The surface that the binder covered on its target, a bacterial nuclear transport factor 2 family protein, was a stretch of β-sheet and an adjoining loop, where a small patch of valines lay among polar and charged side chains. The binder was a nanobody, numbered here sequentially along its chain, as is the target. All structures and binding outcomes that follow were computed, and none was measured.

Target sequence: MDLRELEAIKRLKYQYLRCLDQKRWEEIATCFTEDATCSYSGGRYAFSGRAAIVDFLRKAMGAPSFHSSHRVHHPEIDFTSPTSAVGVWALEDVVIETRAQITIRGAAWYRDEYVKQDGVWRIRSTGYERTYEEHESRKDRPGLRLTASAWEKVD

Starting nanobody: QVQLVESGGGLVQAGDSLRLSCAASGRTSSIYVVAWFRQAPGKEREFVAAINWSTELPYYADSVRGRFTISKDNAKNTVNLRMNSLKSEDTAIYYCAASTNQGIKYLEPAEEYDYWGQGTQVTVSS

Predicted complex (target, then binder):
């Protein structure tokens, strides 16, 4: 196993998730191959092509009211050739949507495919299926206050 | 220590679907990865698809991506290859292979696999 290549793939995945949470849509595009595909929420949201994926992510997660934290753990990564690999990742995430007044918590498993193009690892395919997902209304908890946000003014 | 038996080959028309099965027996808890390879007359053996035995994460050669699906039936210790939109170029003997070595470097090279089935013929007529 080439540990340098393994760490490069890990850094790619971390970059992808950081870009999601930081709303960095131009940078997240560089994580994908041009022909990349995705299958989010068990296929409910599936797209083909980098531009289509990034457009979906921007529209789904770009609003200032949308706050997310994606954490991935204990990957199992198999190299298929010197320039290709696949990976499984545990995901735990939280979404706070202040316009809809909901908190979403859940766990999922990512199933990814990676290719190395011109010395750079990129996502060829990504997607996840939930193990569980919970929705909680924030309207029923008047003492629950969002006191800090990178995206919107809080009081 | 691991025995593999393929089944499901046959003669089909271009555009048809076919399902191959690879039944694993013996020390199946030791299996790390199962793959399908194929060999056409006069050509070298070629990687088709692989599946990690425990995570069930699949991987496909570019020539079959989007047309073939590899899956595992845990109840039967069987790996299936569903082949859709078959082409004459898919004509080959299909081999199931397994490795019990979690330290293999790459999944595509045939030399990484220690256990092989006898092969099943798939013929796609135009």
């Amino acid at each position: 196993m080439d540990l340098r290549e393994l760490e490069a793939i890990k850094r790619l995945k971390y970059q992808y998730l950081r870009c999601l949470d930081q709303k960095r849509w131009e940078e997240i595009a560089t994580c994908f191959t041009e022909d990349a595909t995705c299958s989010y929420s068990g296929g409910r949201y599936a797209f083909s092509g980098r531009a289509a994926i990034v457009d979906f992510l921007r529209k789904a997660m770009g609003a200032p009211s949308f706050h997310s934290s994606h954490r991935v753990h204990h990957p199992e990564i198999d190299f298929t050739s010197p320039t290709s690999a696949v990976g499984v990742w545990a995901l735990e995430d939280v979404v706070i949507e202040t316009r809809a007044q909901i908190t979403i918590r859940g766990a999922a498993w990512y199933r990814d495919e990676y290719v190395k193009q011109d010395g750079v690892w990129r996502i060829r395919s990504t997607g996840y299926e939930r193990t569980y997902e919970e929705h909680e209304s924030r309207k029923d908890r008047p003492g629950l206050r969002l006191t800090a946000s990178a995206w919107e003014k809080v009081d | 220590q691991v025995q593999l038996v393929e089944s499901g080959g046959g003669l089909v028309q271009a555009g048809d679907s076919l399902r191959l099965s690879c039944a694993a027996s013996g020390r199946t808890s030791s299996i790390y990865v199962v793959a399908w390879f194929r060999q056409a007359p006069g050509k070298e053996r070629e990687f088709v698809a692989a599946i990690n035995w425990s995570t069930e994460l699949p991987y496909y050669a570019d020539s079959v991506r989007g047309r073939f699906t590899i899956s595992k039936d845990n109840a039967k210790n069987t790996v299936n290859l569903r082949m859709n939109s078959l082409k004459s170029e898919d004509t080959a003997i299909y081999y199931c292979a397994a490795s019990t070595n979690q330290g293999i470097k790459y999944l595509e090279p045939a030399e990484e696999y220690d256990y092989w089935g006898q092969g099943t013929q798939v013929t796609v007529s135009s």

At the start, CDR3 ran along target F79 to P82, with Y106 lying against these residues and L107 and E108 making main-chain hydrogen bonds. In CDR2, L57 and Y59 covered the area around target V86. Binder Y32 and N52 hydrogen-bonded to target D78, while framework residues D62 and R65 formed salt bridges with target R124 and E113, respectively. Each trial was made from, and compared with, the best design so far, called the reference.

The first trial placed N52->L in CDR2 of the binder, and predicted binding was about level with the reference. The asparagine had hydrogen-bonded to target D78, whereas leucine simply rested against it, and binder L107 lost its own contact with D78. The hydrogen bond therefore seemed dispensable, but with nothing gained, N52 stayed.

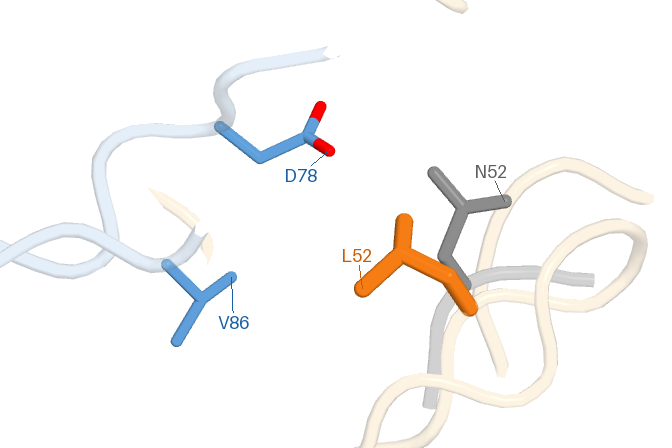
N52->L is shown with the old side chain in gray, the new one in orange, and target D78 and V86 in blue. The close-ups each come from a single predicted structure, whose polar contacts are dashed; only those that persist from model to model count as bonds in the text.

With K105->L in CDR3, the modelled complex was probably far looser than the reference. The lysine had only grazed target F79, yet the mutant could not be placed reliably on the target. So slight a contact did not explain so large a loss.

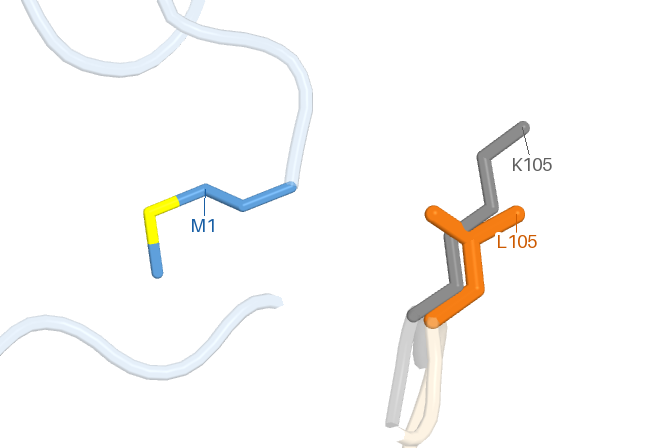
Binder mutation K105->L is shown with target M1.

In silico, Y32->L in CDR1 together with Y59->R in CDR2 lowered affinity sharply. Y32 had hydrogen-bonded to target D78, and Y59 had lain against target T80, S84 and V86, with a hydrogen bond to S84. Without these tyrosines no dependable bound arrangement emerged, and the trial could not divide the loss between them.

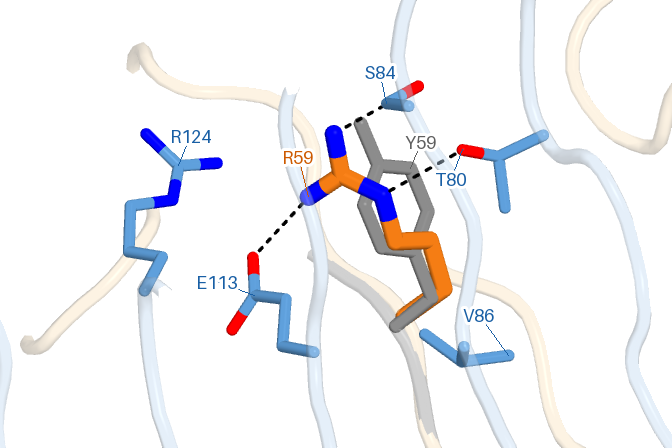
Y59->R, one mutation of the pair, appears with target T80, S84, V86, E113 and R124.

E108->N in the binder's CDR3 took predicted binding far below the reference. Like the glutamate, asparagine touched target T80 and shared a main-chain hydrogen bond with it, and it also reached target S81. Elsewhere, binder T55 met target V88, and binder L107 left target D78. These small shifts hardly accounted for the result, so the glutamate's charge or length may have mattered indirectly.

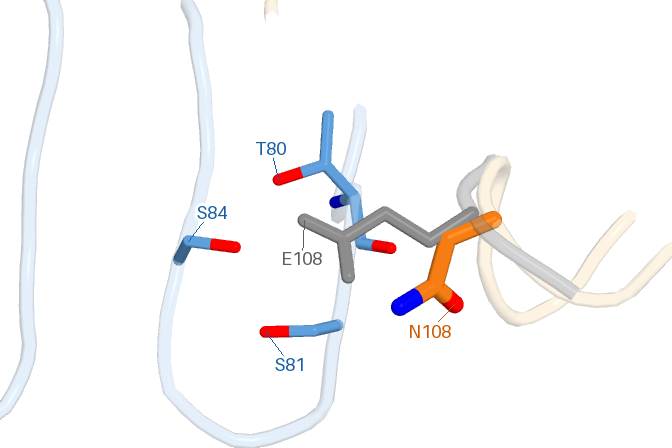
E108->N is drawn with target T80, S81 and S84.

For Y32->N in CDR1, the prediction was a probably looser complex. The shorter asparagine lost the tyrosine's hydrogen bond to target D78 and found no lasting partner. Binder L57 also parted from target V88, and binder L107 lost its main-chain bond to target T80. The tyrosine's reach may thus have helped to seat the other loops.

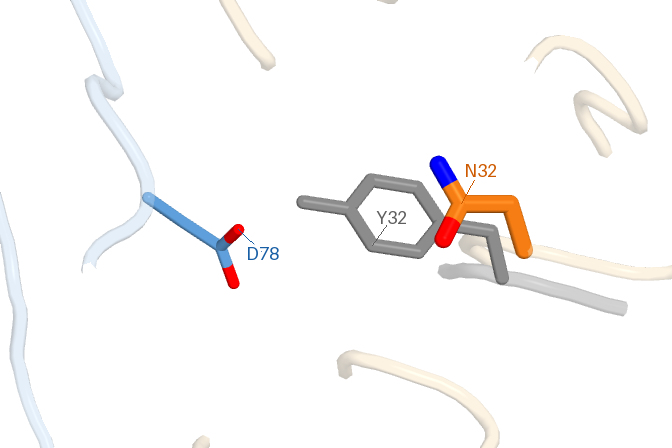
Y32->N is shown with target D78.

By computation, L57->M in CDR2 raised affinity for the target. Leucine had covered target V86, G87, V88 and R111, and methionine kept all but G87. Since no contact was added, a plausible reading was that an unbranched, flexible chain fitted more comfortably against the valines and the arginine. This design became the reference.

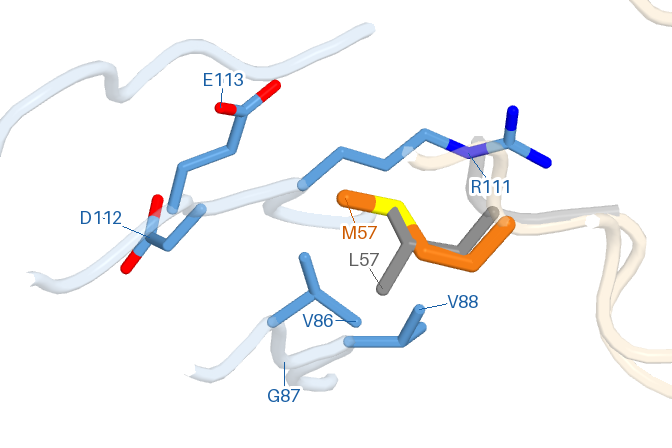
L57->M appears with target V86 to V88 and R111 to E113.

Q102->R and P109->A, made together in the binder's CDR3, moved predicted binding above the reference. Neither glutamine nor arginine at 102 held a persistent contact, and alanine gave up the proline's faint touch on target T80. Binder Y32 now nestled against target D78, while binder T55 lost contact with target E76. The benefit may have been indirect, perhaps through loop shape, and could not be assigned to either mutation. Both were carried forward.

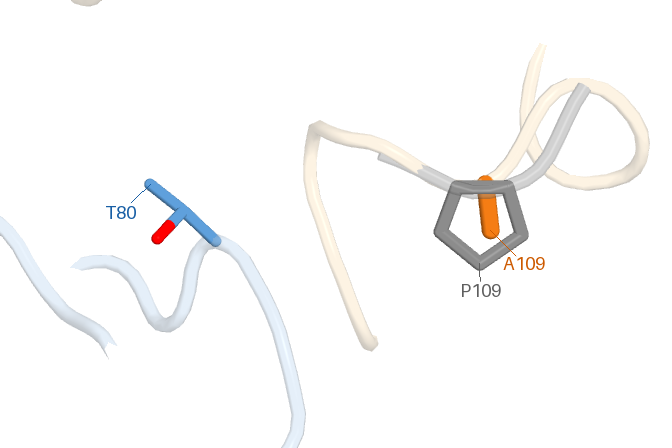
P109->A, one mutation of the pair, is drawn with target T80.

With P58->S in CDR2, modelled binding was probably indistinguishable from the reference. Proline had brushed target R111 and E113, and serine brushed only E113. Neither the ring nor the hydroxyl appeared to matter much at this marginal position, and the proline stayed.

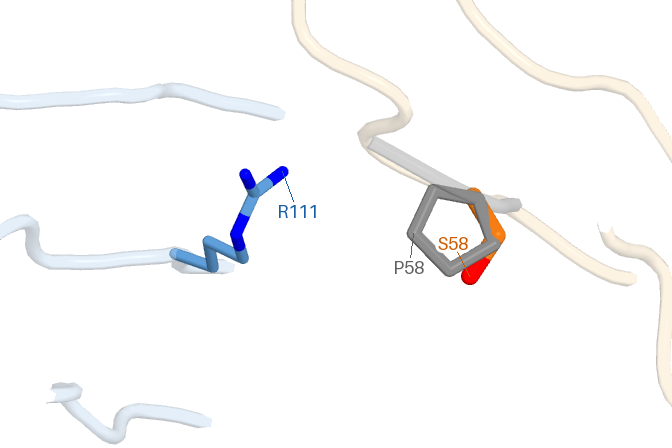
P58->S is shown with target R111.

In silico, M57->Q in CDR2 left affinity essentially unchanged. Glutamine lay against target V86, V88 and R111, as methionine had, and added a hydrogen bond to R111. That bond may only have repaid the cost of taking an amide out of water. The likeness of these unbranched chains suggested that shape counted for more than polarity here. Methionine was retained.

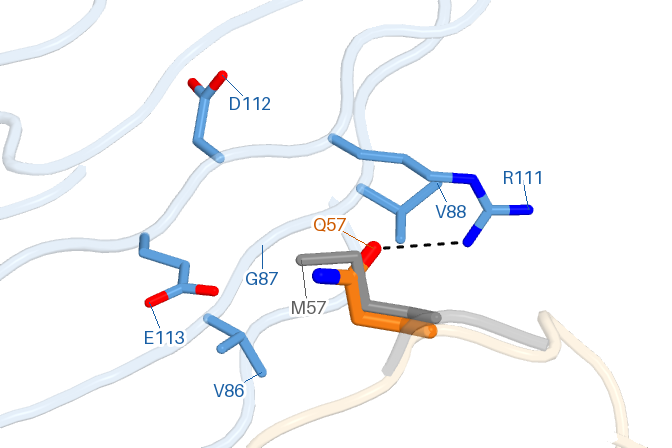
M57->Q appears with target V86 to V88 and R111 to E113.

Y59->R alone, in the binder's CDR2, sent predicted binding far down. In the reference, the tyrosine hydrogen-bonded to target T80 and S84 and leaned on T80 and V86. Arginine kept these contacts except the bond to S84, but brought its positive charge near target R124, making repulsion a likely cause. New contacts from binder F47, E56 and M57 to target T80, R111 and D112, respectively, did not compensate.

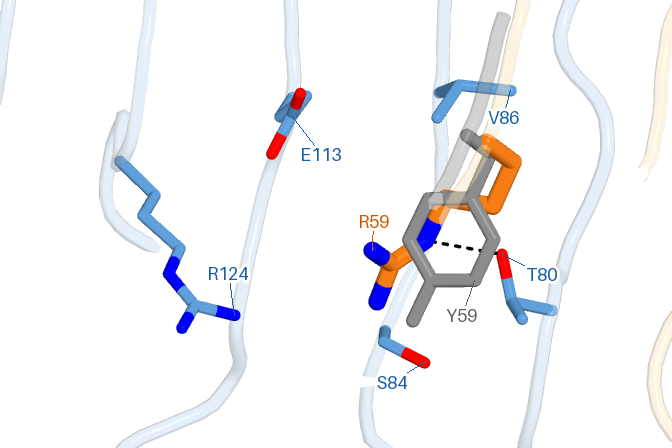
Y59->R is drawn with target T80, S84, V86, E113 and R124.

For Y59->S at the same position, the prediction was a probably tighter complex. Serine gave up the bond to target S84 and the packing against T80, but still hydrogen-bonded to T80 and touched V86. Framework residues F47 and R65 settled against target T80 and R124, and binder E108 reached target S81. The small, neutral side chain may have let its neighbours approach without adding a repulsive charge. S59 entered the reference.

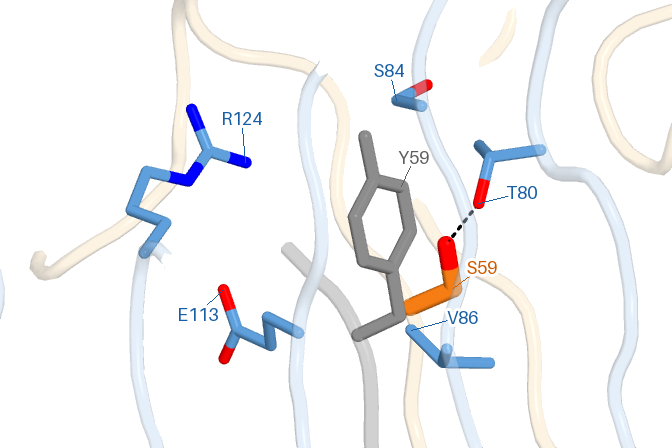
Y59->S is shown with target T80, S84, V86, E113 and R124.

By computation, Y106->S with L107->V in CDR3 lowered affinity greatly. Y106 had spanned target F79 to P82, while L107 had touched target D78 and T80 and bonded through its main chain to F79 and T80. The smaller pair yielded no trustworthy placement of the nanobody. Bulky side chains may have supported and sheltered the backbone pairing, although their separate roles were not resolved.

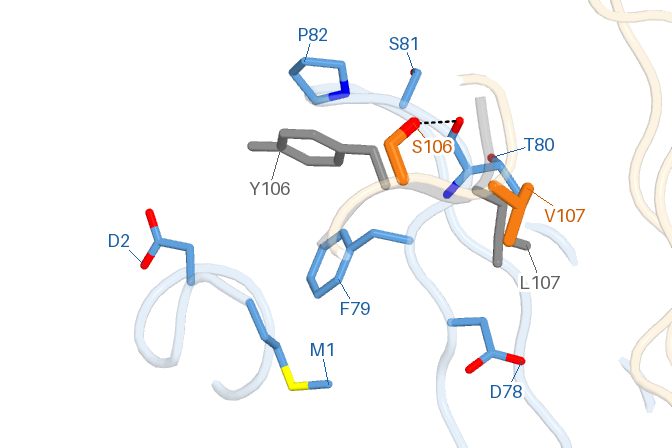
Y106->S and L107->V appear with target M1, D2 and D78 to P82.

T55->R and S59->D, both in the binder's CDR2, brought predicted binding below the reference. Arginine kept the threonine's backbone hydrogen bond to target R111, lay against target E76 and V88, and formed salt bridges with E76 and D78. Aspartate kept the serine's contacts and added packing against target T80, while binder N52 lost its bond to target D78. Exposed salt bridges often return little, and a carboxylate beside target V86 may have been costly to desolvate, but neither mutation was tested alone.

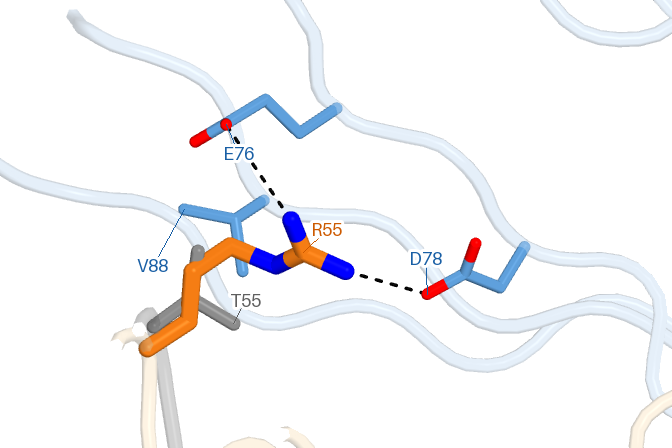
T55->R, one mutation of the pair, is drawn with target E76, D78 and V88.

With S59->F in CDR2, the modelled complex was probably looser than the reference. Phenylalanine rested on target T80 and V86 but had no hydroxyl to replace the serine's hydrogen bond to T80. Binder F47 and R65 lost their packing against target T80 and R124, and binder N52 its bond to target D78. This agreed with the idea that a ring here held neighbouring residues away.

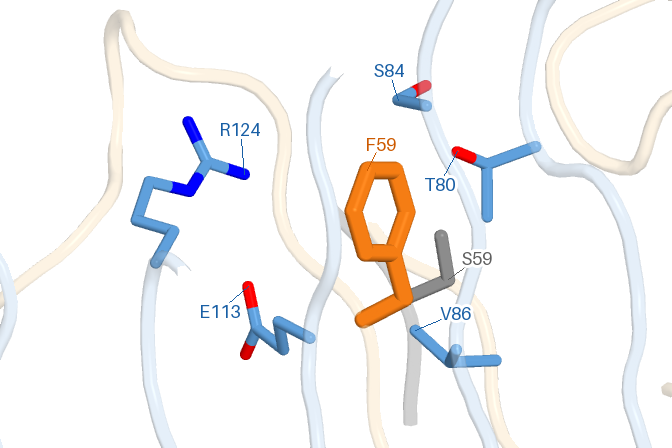
S59->F is shown with target T80, S84, V86, E113 and R124.

In silico, M57->Y in CDR2 lowered affinity for the target. Tyrosine kept the methionine's contacts with target V86, V88 and R111, and also touched target D112 and hydrogen-bonded to its backbone. Binder S59 gained packing against target T80. The added contacts did not explain the decline, although a rigid ring may have fitted less easily than methionine or glutamine.

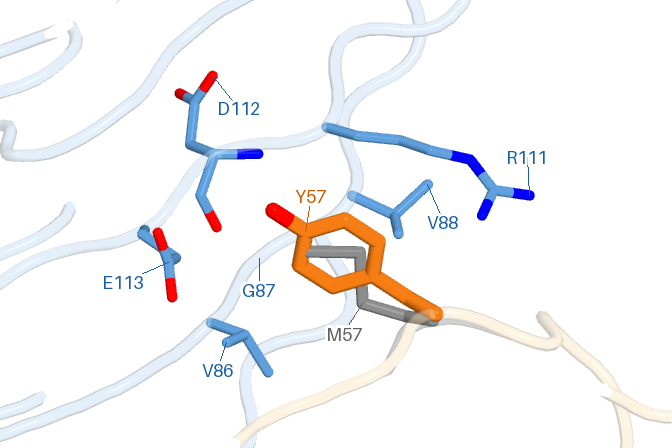
M57->Y appears with target V86 to V88 and R111 to E113.

The best design overall carried L57->M, Y59->S, Q102->R and P109->A. It was predicted to bind far better than the starting nanobody, and its interface was modelled with confidence.

Final nanobody: QVQLVESGGGLVQAGDSLRLSCAASGRTSSIYVVAWFRQAPGKEREFVAAINWSTEMPSYADSVRGRFTISKDNAKNTVNLRMNSLKSEDTAIYYCAASTNRGIKYLEAAEEYDYWGQGTQVTVSS

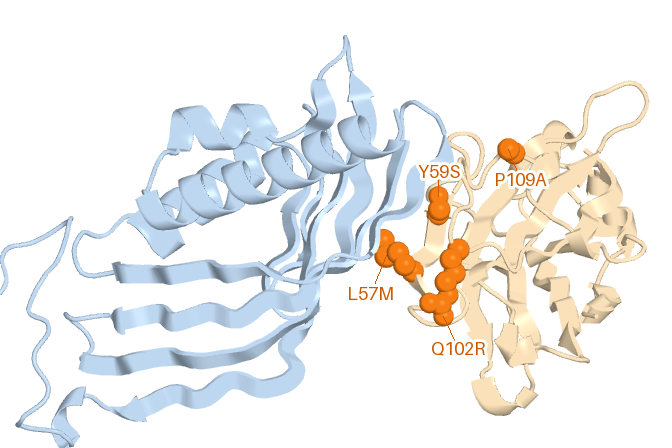
The whole final complex is shown with the target in pale blue, the binder in pale orange, and the side chains that differ from the start as orange spheres.

The predictions favored a binder whose CDR3 backbone paired with target F79 and T80, with large side chains such as tyrosine and leucine at 106 and 107, and whose Y32 reached target D78. Over target V86, V88 and R111 they favored a flexible, unbranched residue at binder position 57, either methionine or glutamine. At 59 they preferred serine, small, neutral and able to hydrogen-bond to target T80 while framework F47 packed against the same residue. Binder R102 and A109 were favored as a pair, and positions 52 and 58 tolerated the substitutions tried. The framework salt bridges to target E113 and R124 persisted but were never tested by mutation.

The predictions disfavored arginine at binder position 59, near target R124, and preferred to avoid aromatic rings at both 57 and 59. They also went against shortening Y32, shrinking Y106 and L107 together, combining R55 with D59, and exchanging K105 or E108 for the neutral residues tried. On this surface, side chains that appeared to fit easily served predicted binding better than those that merely added contacts.